Researcher: This site on a PIN domain-containing protein from Actinomycetota mixes acidic side chains, backbone polar groups and hydrophobic patches. A binder must cover the greasy parts while compensating polar groups for the water they lose.

The target is: MSLLLDTHVILWWLTDDPALGADLRDRLDHDPDVYVSSASIWEIAMKQASGKLAGPADLPERVVGSGFLPLPIDARHTIEAARLPSIHRDPFDRILVAQARCEELTLVTRDPYCLRYDVAVLEL

The starting design, a 90-residue minibinder, is: NDLSFDENIELIVDIIVDGGDVDVDDVDDDEGSIESYEKRKNKVASKVREYIKELGIKFDSKEEAKKFEYIAIRKTAHRLNEIEKELFNQ

The predicted pose of the binder on its target:
């Protein structure tokens, strides 16, 4: 029942992007148990540093202050991520899948590769 | 009071933001720090709890009260981010 948002979903929520969809927007308006990973904060900051993501310079900090539950990365998460089958190569997505498995969270994503892992997924 | 969960959420968000309890100037432009955004979030949380009491909002359980508080904080933060976005889209 508790959700972990992938990075794109976080950004869609922040910008009111219609890609979020009405059902998920309603869920995020009513479900307190929604987590944002440090992995997503890192991905946002890295994409801004490389010029791949526009927005205010303090976008990662704004996400931290947005009222989602923080999910720090620990050693179990990183070991699990390293040992995942080589379906998905993106280290940020591998960390998110690993965290969702370790913490028994439902990963919210549009990425069909995440469905190939043994993890609960709410696919958009 | 007699308002629904959603009606009370929107009322509290409106009071906090439109009433000026917390505004976009509580964090400097787009150079804010984690600490400044967390401080703003904590100020919102304090006001949410104050208005729950002042408006006579009752809950069936402590879990429901906690859910209400988290949602009110999140929606207030979202509203503040929207206002900031409009200010910087010039």

Modeller: Every structure and outcome here is a model's prediction, plausible but unconfirmed by measurement. Each trial is built on, and compared with, the best design so far.

Researcher: Take D6I with K67L. Binder Asp6 hydrogen-bonds to target His30, and binder Lys67 rests against target Pro32.

Modeller: The modelled interface deteriorates sharply, leaving no reliable pose. Either swap could be responsible, and neither is kept.

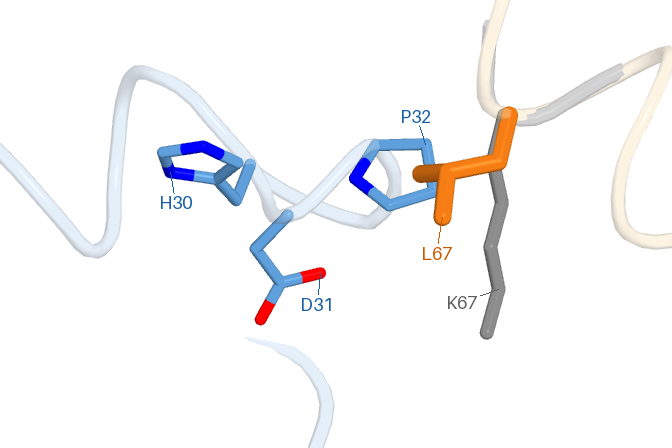
K67L is overlaid on the earlier pose, with the old side chain gray, the new one orange, and target His30, Asp31 and Pro32 blue. The close-ups each come from a single predicted structure, whose polar contacts are dashed; only those that persist from model to model count as bonds in the text.

Researcher: What about H78L? Binder His78 lies against target Trp13 and hydrogen-bonds to its backbone and to target Asp16.

Modeller: Predicted affinity decreases. Leucine still touches Trp13 but makes neither hydrogen bond, which probably explains the loss.

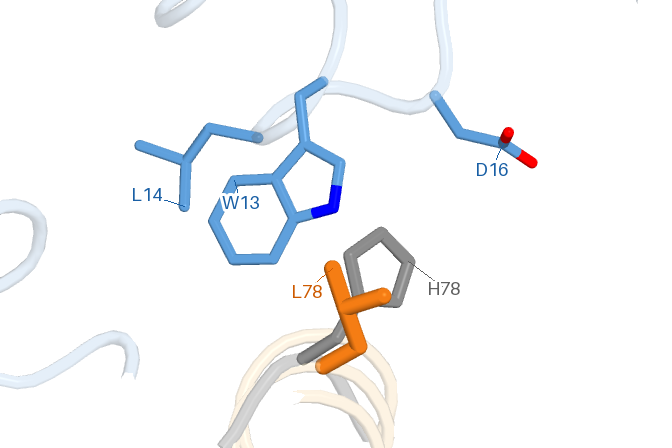
H78L is shown with target Trp13, Leu14 and Asp16.

Researcher: And R74S with N81L? Binder Arg74 contacts target Trp13, Val34 and Phe68, and hydrogen-bonds to the target backbone at Leu28, Asp31 and Pro32. Binder Asn81 touches target Leu14.

Modeller: The pair comes out far behind in the prediction, with no dependable placement. Serine is presumably too short to reach those backbone groups, though N81L may contribute.

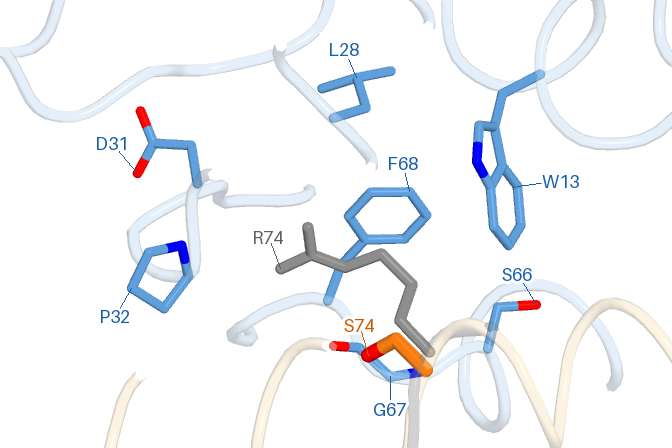
R74S is overlaid on the earlier pose near target Trp13, Leu28, Asp31 and Pro32.

Researcher: How do E38F and K41Y fare? In the binder's second helix, Glu38 contacts target Val64, while Lys41 grazes target Val64, Gly65 and Gly67.

Modeller: By the model, binding is much less likely, and the pose is uncertain. Two aromatic rings may crowd this surface.

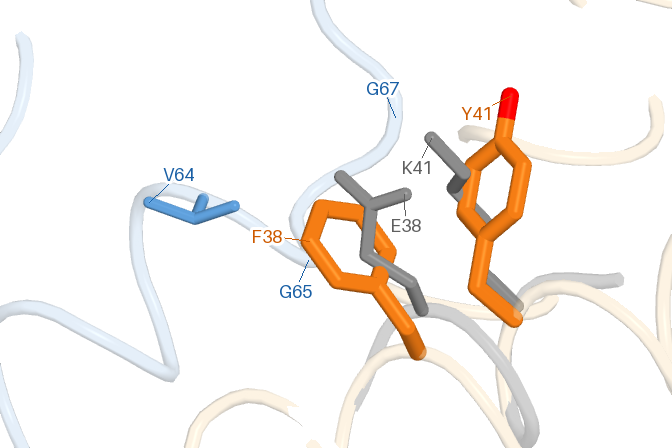
E38F and K41Y appear with target Val64, Gly65 and Gly67.

Researcher: Consider Y37K with I73N. Binder Tyr37 hydrogen-bonds to target Asp58 and Arg62 and leans on target Glu61. Binder Ile73 skims target Gly67.

Modeller: Predicted affinity decreases greatly, and no convincing pose emerges. Losing tyrosine's ring and hydroxyl is a plausible cause, but I73N cannot be excluded.

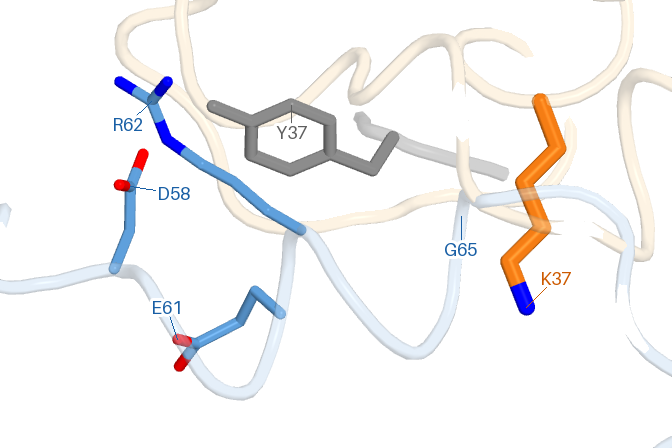
Y37K is overlaid on the earlier pose near target Asp58, Glu61 and Arg62.

Researcher: What does E84Q do? Binder Glu84 forms a salt bridge with target Arg62.

Modeller: The prediction is essentially unchanged, so the swap is not adopted. Glutamine touches Arg62 without the salt bridge, and binder Ile34 loses contact with target Val64. The charge pairing seems to add little.

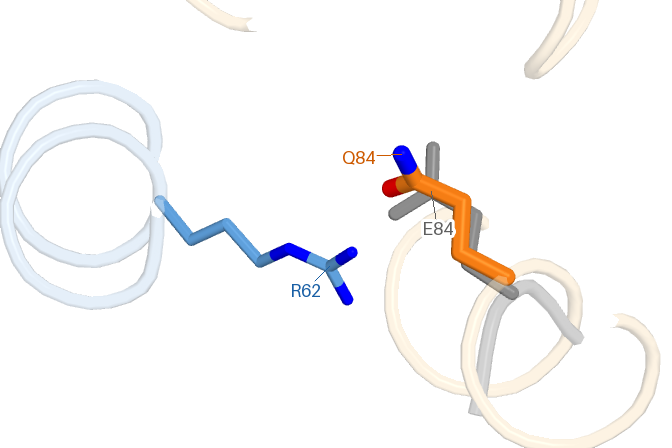
E84Q is shown beside target Arg62.

Researcher: And R74V with E82N? Binder Arg74 holds its network of backbone hydrogen bonds, while binder Glu82 sits near target Asp16, another negative charge.

Modeller: This design falls far behind in the prediction and cannot be placed reliably. Losing arginine's network may outweigh any relief from repulsion.

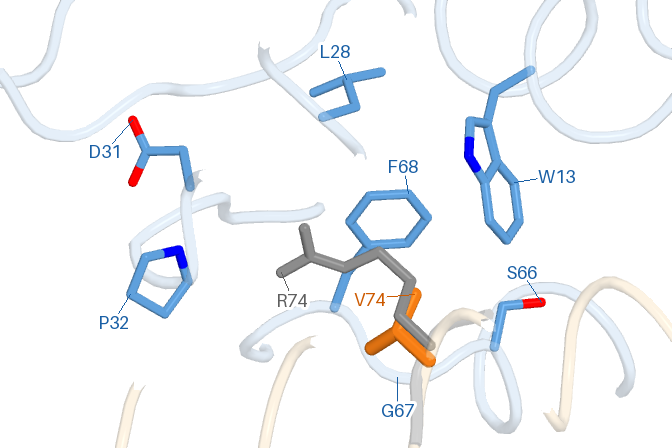
R74V is overlaid on the earlier pose near target Trp13, Leu28, Asp31 and Pro32.

Researcher: What if H78S accompanies E84Q? The old side chains engage target Trp13 and Asp16, and target Arg62, respectively.

Modeller: The modelled interface deteriorates, with no trustworthy pose. Since E84Q alone is neutral, the missing histidine is the likelier cause.

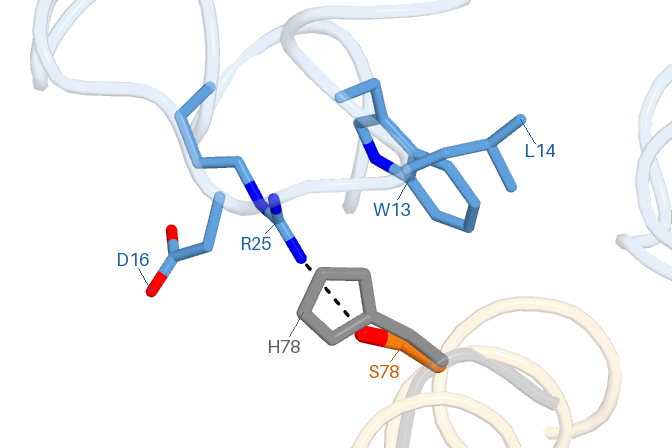
H78S appears with target Trp13, Leu14, Asp16 and Arg25.

Researcher: How about D29Y? The binder's Asp29 lies in a loop and makes no consistent target contact.

Modeller: Predicted affinity stays about level, and the swap is not kept. Tyrosine finds no steady partner either, which may be why, although binder Gly32 loses its backbone hydrogen bond to target Asp58.

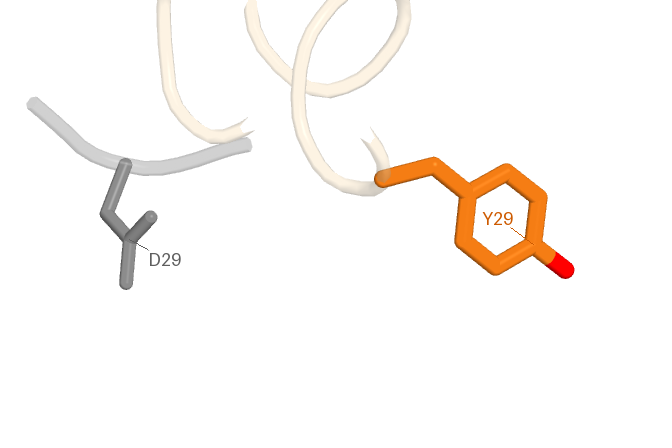
D29Y is shown with the old binder overlaid on the new pose and no target residue close enough to draw.

Researcher: And K67F alone, replacing the binder lysine that rests on target Pro32?

Modeller: The model makes binding far less likely and settles on no clear pose. Leucine here also belongs to a losing design, so lysine's charge or flexibility may matter. The proline contact alone does not explain it.

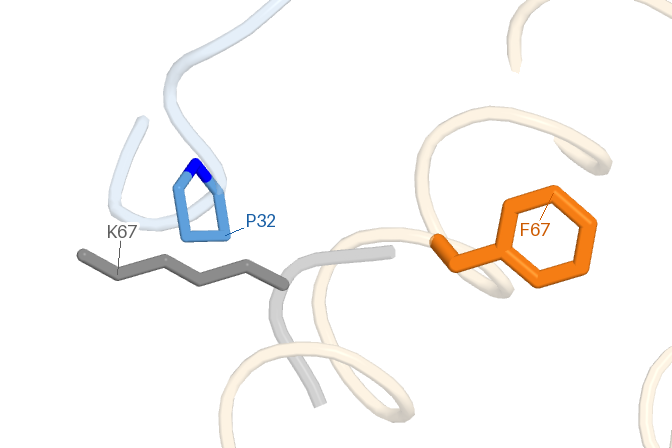
K67F is overlaid on the earlier pose beside target Pro32.

Researcher: What about K85M? Lys85, in the binder's third helix, only brushes target Thr15.

Modeller: Predicted affinity increases greatly, making this the best design so far. Methionine settles against target Pro56, and binder Phe88 gains contact with target Gly55, though binder Gly32 loses its bond to target Asp58. A flexible, uncharged chain probably suits proline's nonpolar ring.

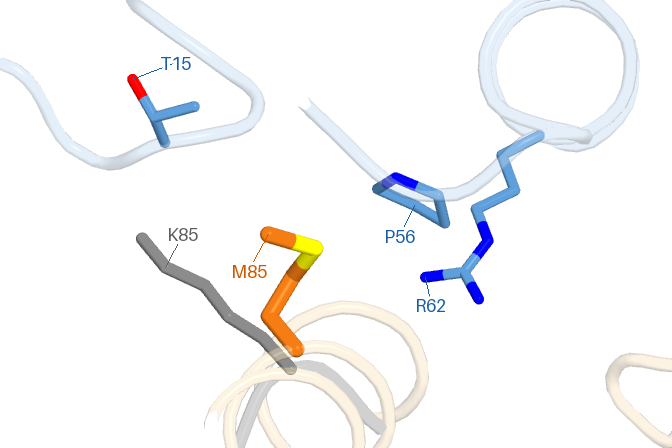
K85M is shown with target Thr15, Pro56 and Arg62.

Researcher: Take K41L with I71L. Binder Lys41 grazes target Val64, Gly65 and Gly67, and binder Ile71 contacts target Asp29, His30 and Asp31.

Modeller: The modelled interface improves, and both swaps carry forward. Leu41 covers target Gly65 and Gly67, and binder Tyr37 also reaches Gly65. Leu71 keeps target Asp29 and His30, while some packing elsewhere is lost. Glycines leave the backbone accessible, which may suit Leu41, but neither swap is isolated.

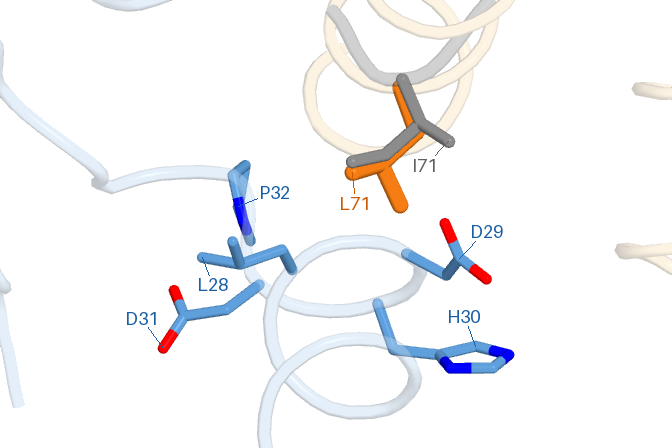
I71L appears with the target stretch from Leu28 to Pro32.

Researcher: What does E84S do, now that binder Glu84 only skims target Arg62?

Modeller: It comes out behind in the prediction. Serine brushes target Thr15, and binder Asp30 gains a salt bridge to target Arg62 but nears the target's acidic Asp58. Binder Tyr37, Glu38 and Asn81 lose interactions with target Gly65, Val64 and Leu14, respectively. The cost may lie in this wider shift.

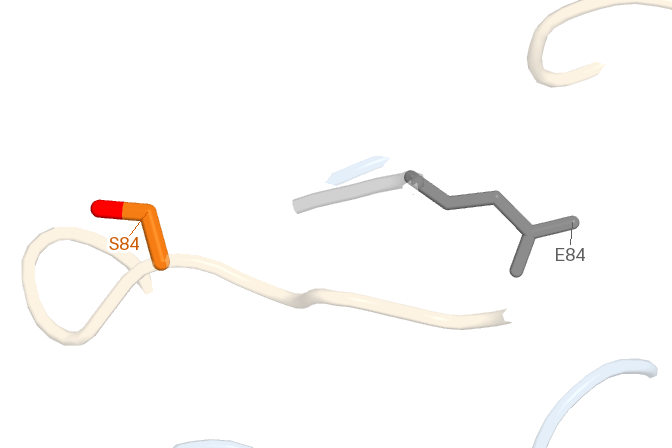
E84S is shown with the old binder overlaid on the new pose and no target residue close enough to draw.

Researcher: And R74W with E84Q? Binder Arg74 bonds to the target backbone beside target Trp13 and Phe68, and binder Glu84 lightly touches target Arg62.

Modeller: Predicted affinity decreases steeply, with no credible pose. Tryptophan offers bulk but cannot reproduce arginine's fan of hydrogen bonds, the likelier problem given E84Q's earlier neutrality.

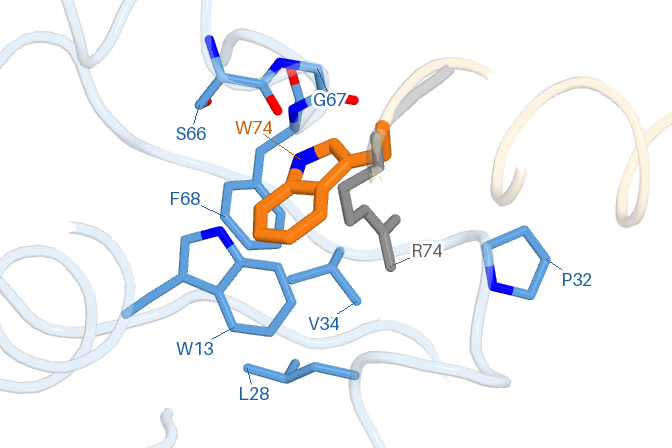
R74W is overlaid on the earlier pose near target Trp13, Leu28, Pro32 and Phe68.

Researcher: How do L71Y and R74Y fare? Binder Leu71 contacts target Asp29 and His30, next to the backbone held by binder Arg74.

Modeller: The modelled interface deteriorates severely. Tyr71 moves to target Pro32. Tyr74 contacts target Leu28, Asp29, Gly67 and Phe68, but keeps only the backbone bond to Leu28. Binder Asp6 and Lys67 lose hydrogen bonds to target His30. The two rings together seem to disrupt this polar network.

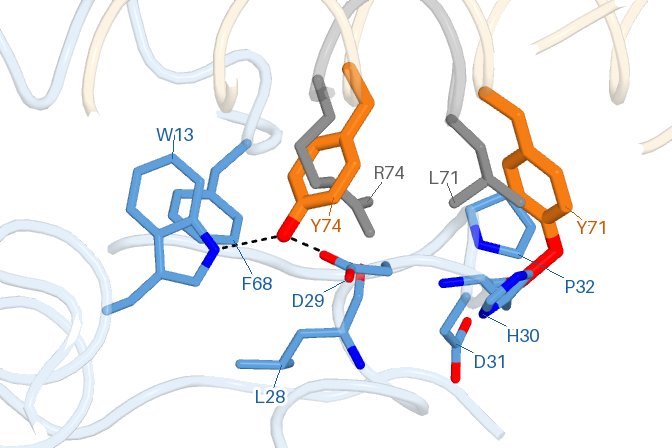
L71Y and R74Y appear with target Trp13, Leu28 to Pro32, and Phe68.

Researcher: Consider L71I with F88Q. Binder Leu71 touches target Asp29 and His30, and binder Phe88 covers target Gly55 and Pro56.

Modeller: This variant is less likely to bind, by the model. Ile71 regains target Asp31, while Gln88 only grazes target Pro56 and Arg62. Lost aromatic cover may be the cost, though the reversal at position 71 could contribute.

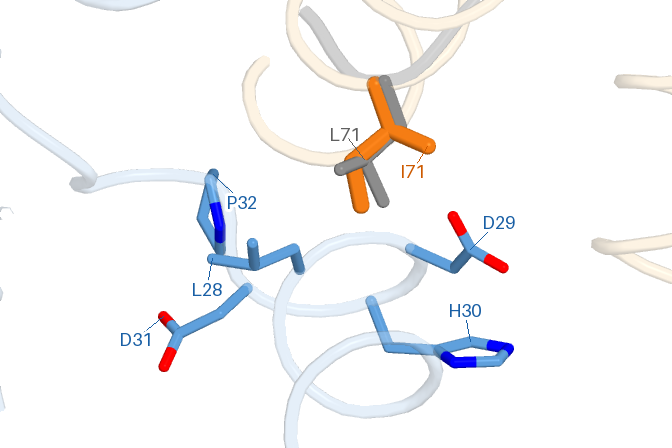
L71I is shown with the target stretch from Leu28 to Pro32.

Researcher: What about I34V with Y70I? Binder Ile34 contacts target Val64, and binder Tyr70 contacts target Pro32.

Modeller: The pair comes out ahead in the prediction and is kept. Both smaller side chains retain those partners, while binder Lys67 loses a hydrogen bond to the backbone of target His30. The contacts do not explain the gain.

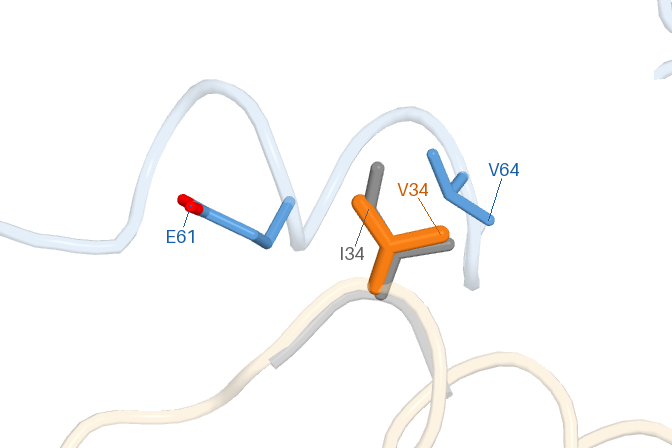
I34V appears with target Glu61 and Val64.

Researcher: Which design is best overall?

Modeller: The one carrying I34V, K41L, Y70I, I71L and K85M. Its interface is confidently modelled, and it finishes far ahead of the start in the prediction.

Its sequence is: NDLSFDENIELIVDIIVDGGDVDVDDVDDDEGSVESYEKRLNKVASKVREYIKELGIKFDSKEEAKKFEILAIRKTAHRLNEIEMELFNQ

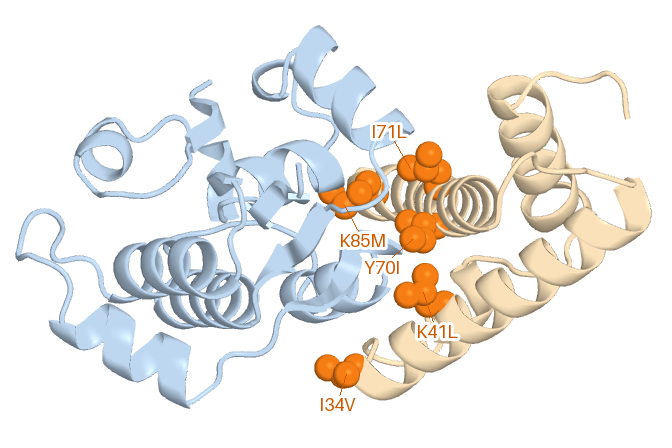
The final complex shows the target in pale blue and the binder in pale orange, with changed side chains as orange spheres.

Researcher: What does this target want from a binder?

Modeller: The predictions favor polar anchors flanked by nonpolar packing. They keep binder Arg74 for the target backbone at Leu28, Asp31 and Pro32, binder His78 for target Trp13 and Asp16, and binder Tyr37 for target Asp58 and Arg62. The evidence for Arg74 and Tyr37 comes only from paired swaps.

The clearest predicted gain is methionine at binder position 85, against target Pro56. Paired swaps also support the binder's aromatic Phe88 and its aliphatic Val34, Leu41, Ile70 and Leu71. In the binder, the predictions argue against replacing Arg74 or His78, putting hydrophobic residues in place of Lys67, shortening Glu84 to serine, or placing aromatic rings at both 38 and 41.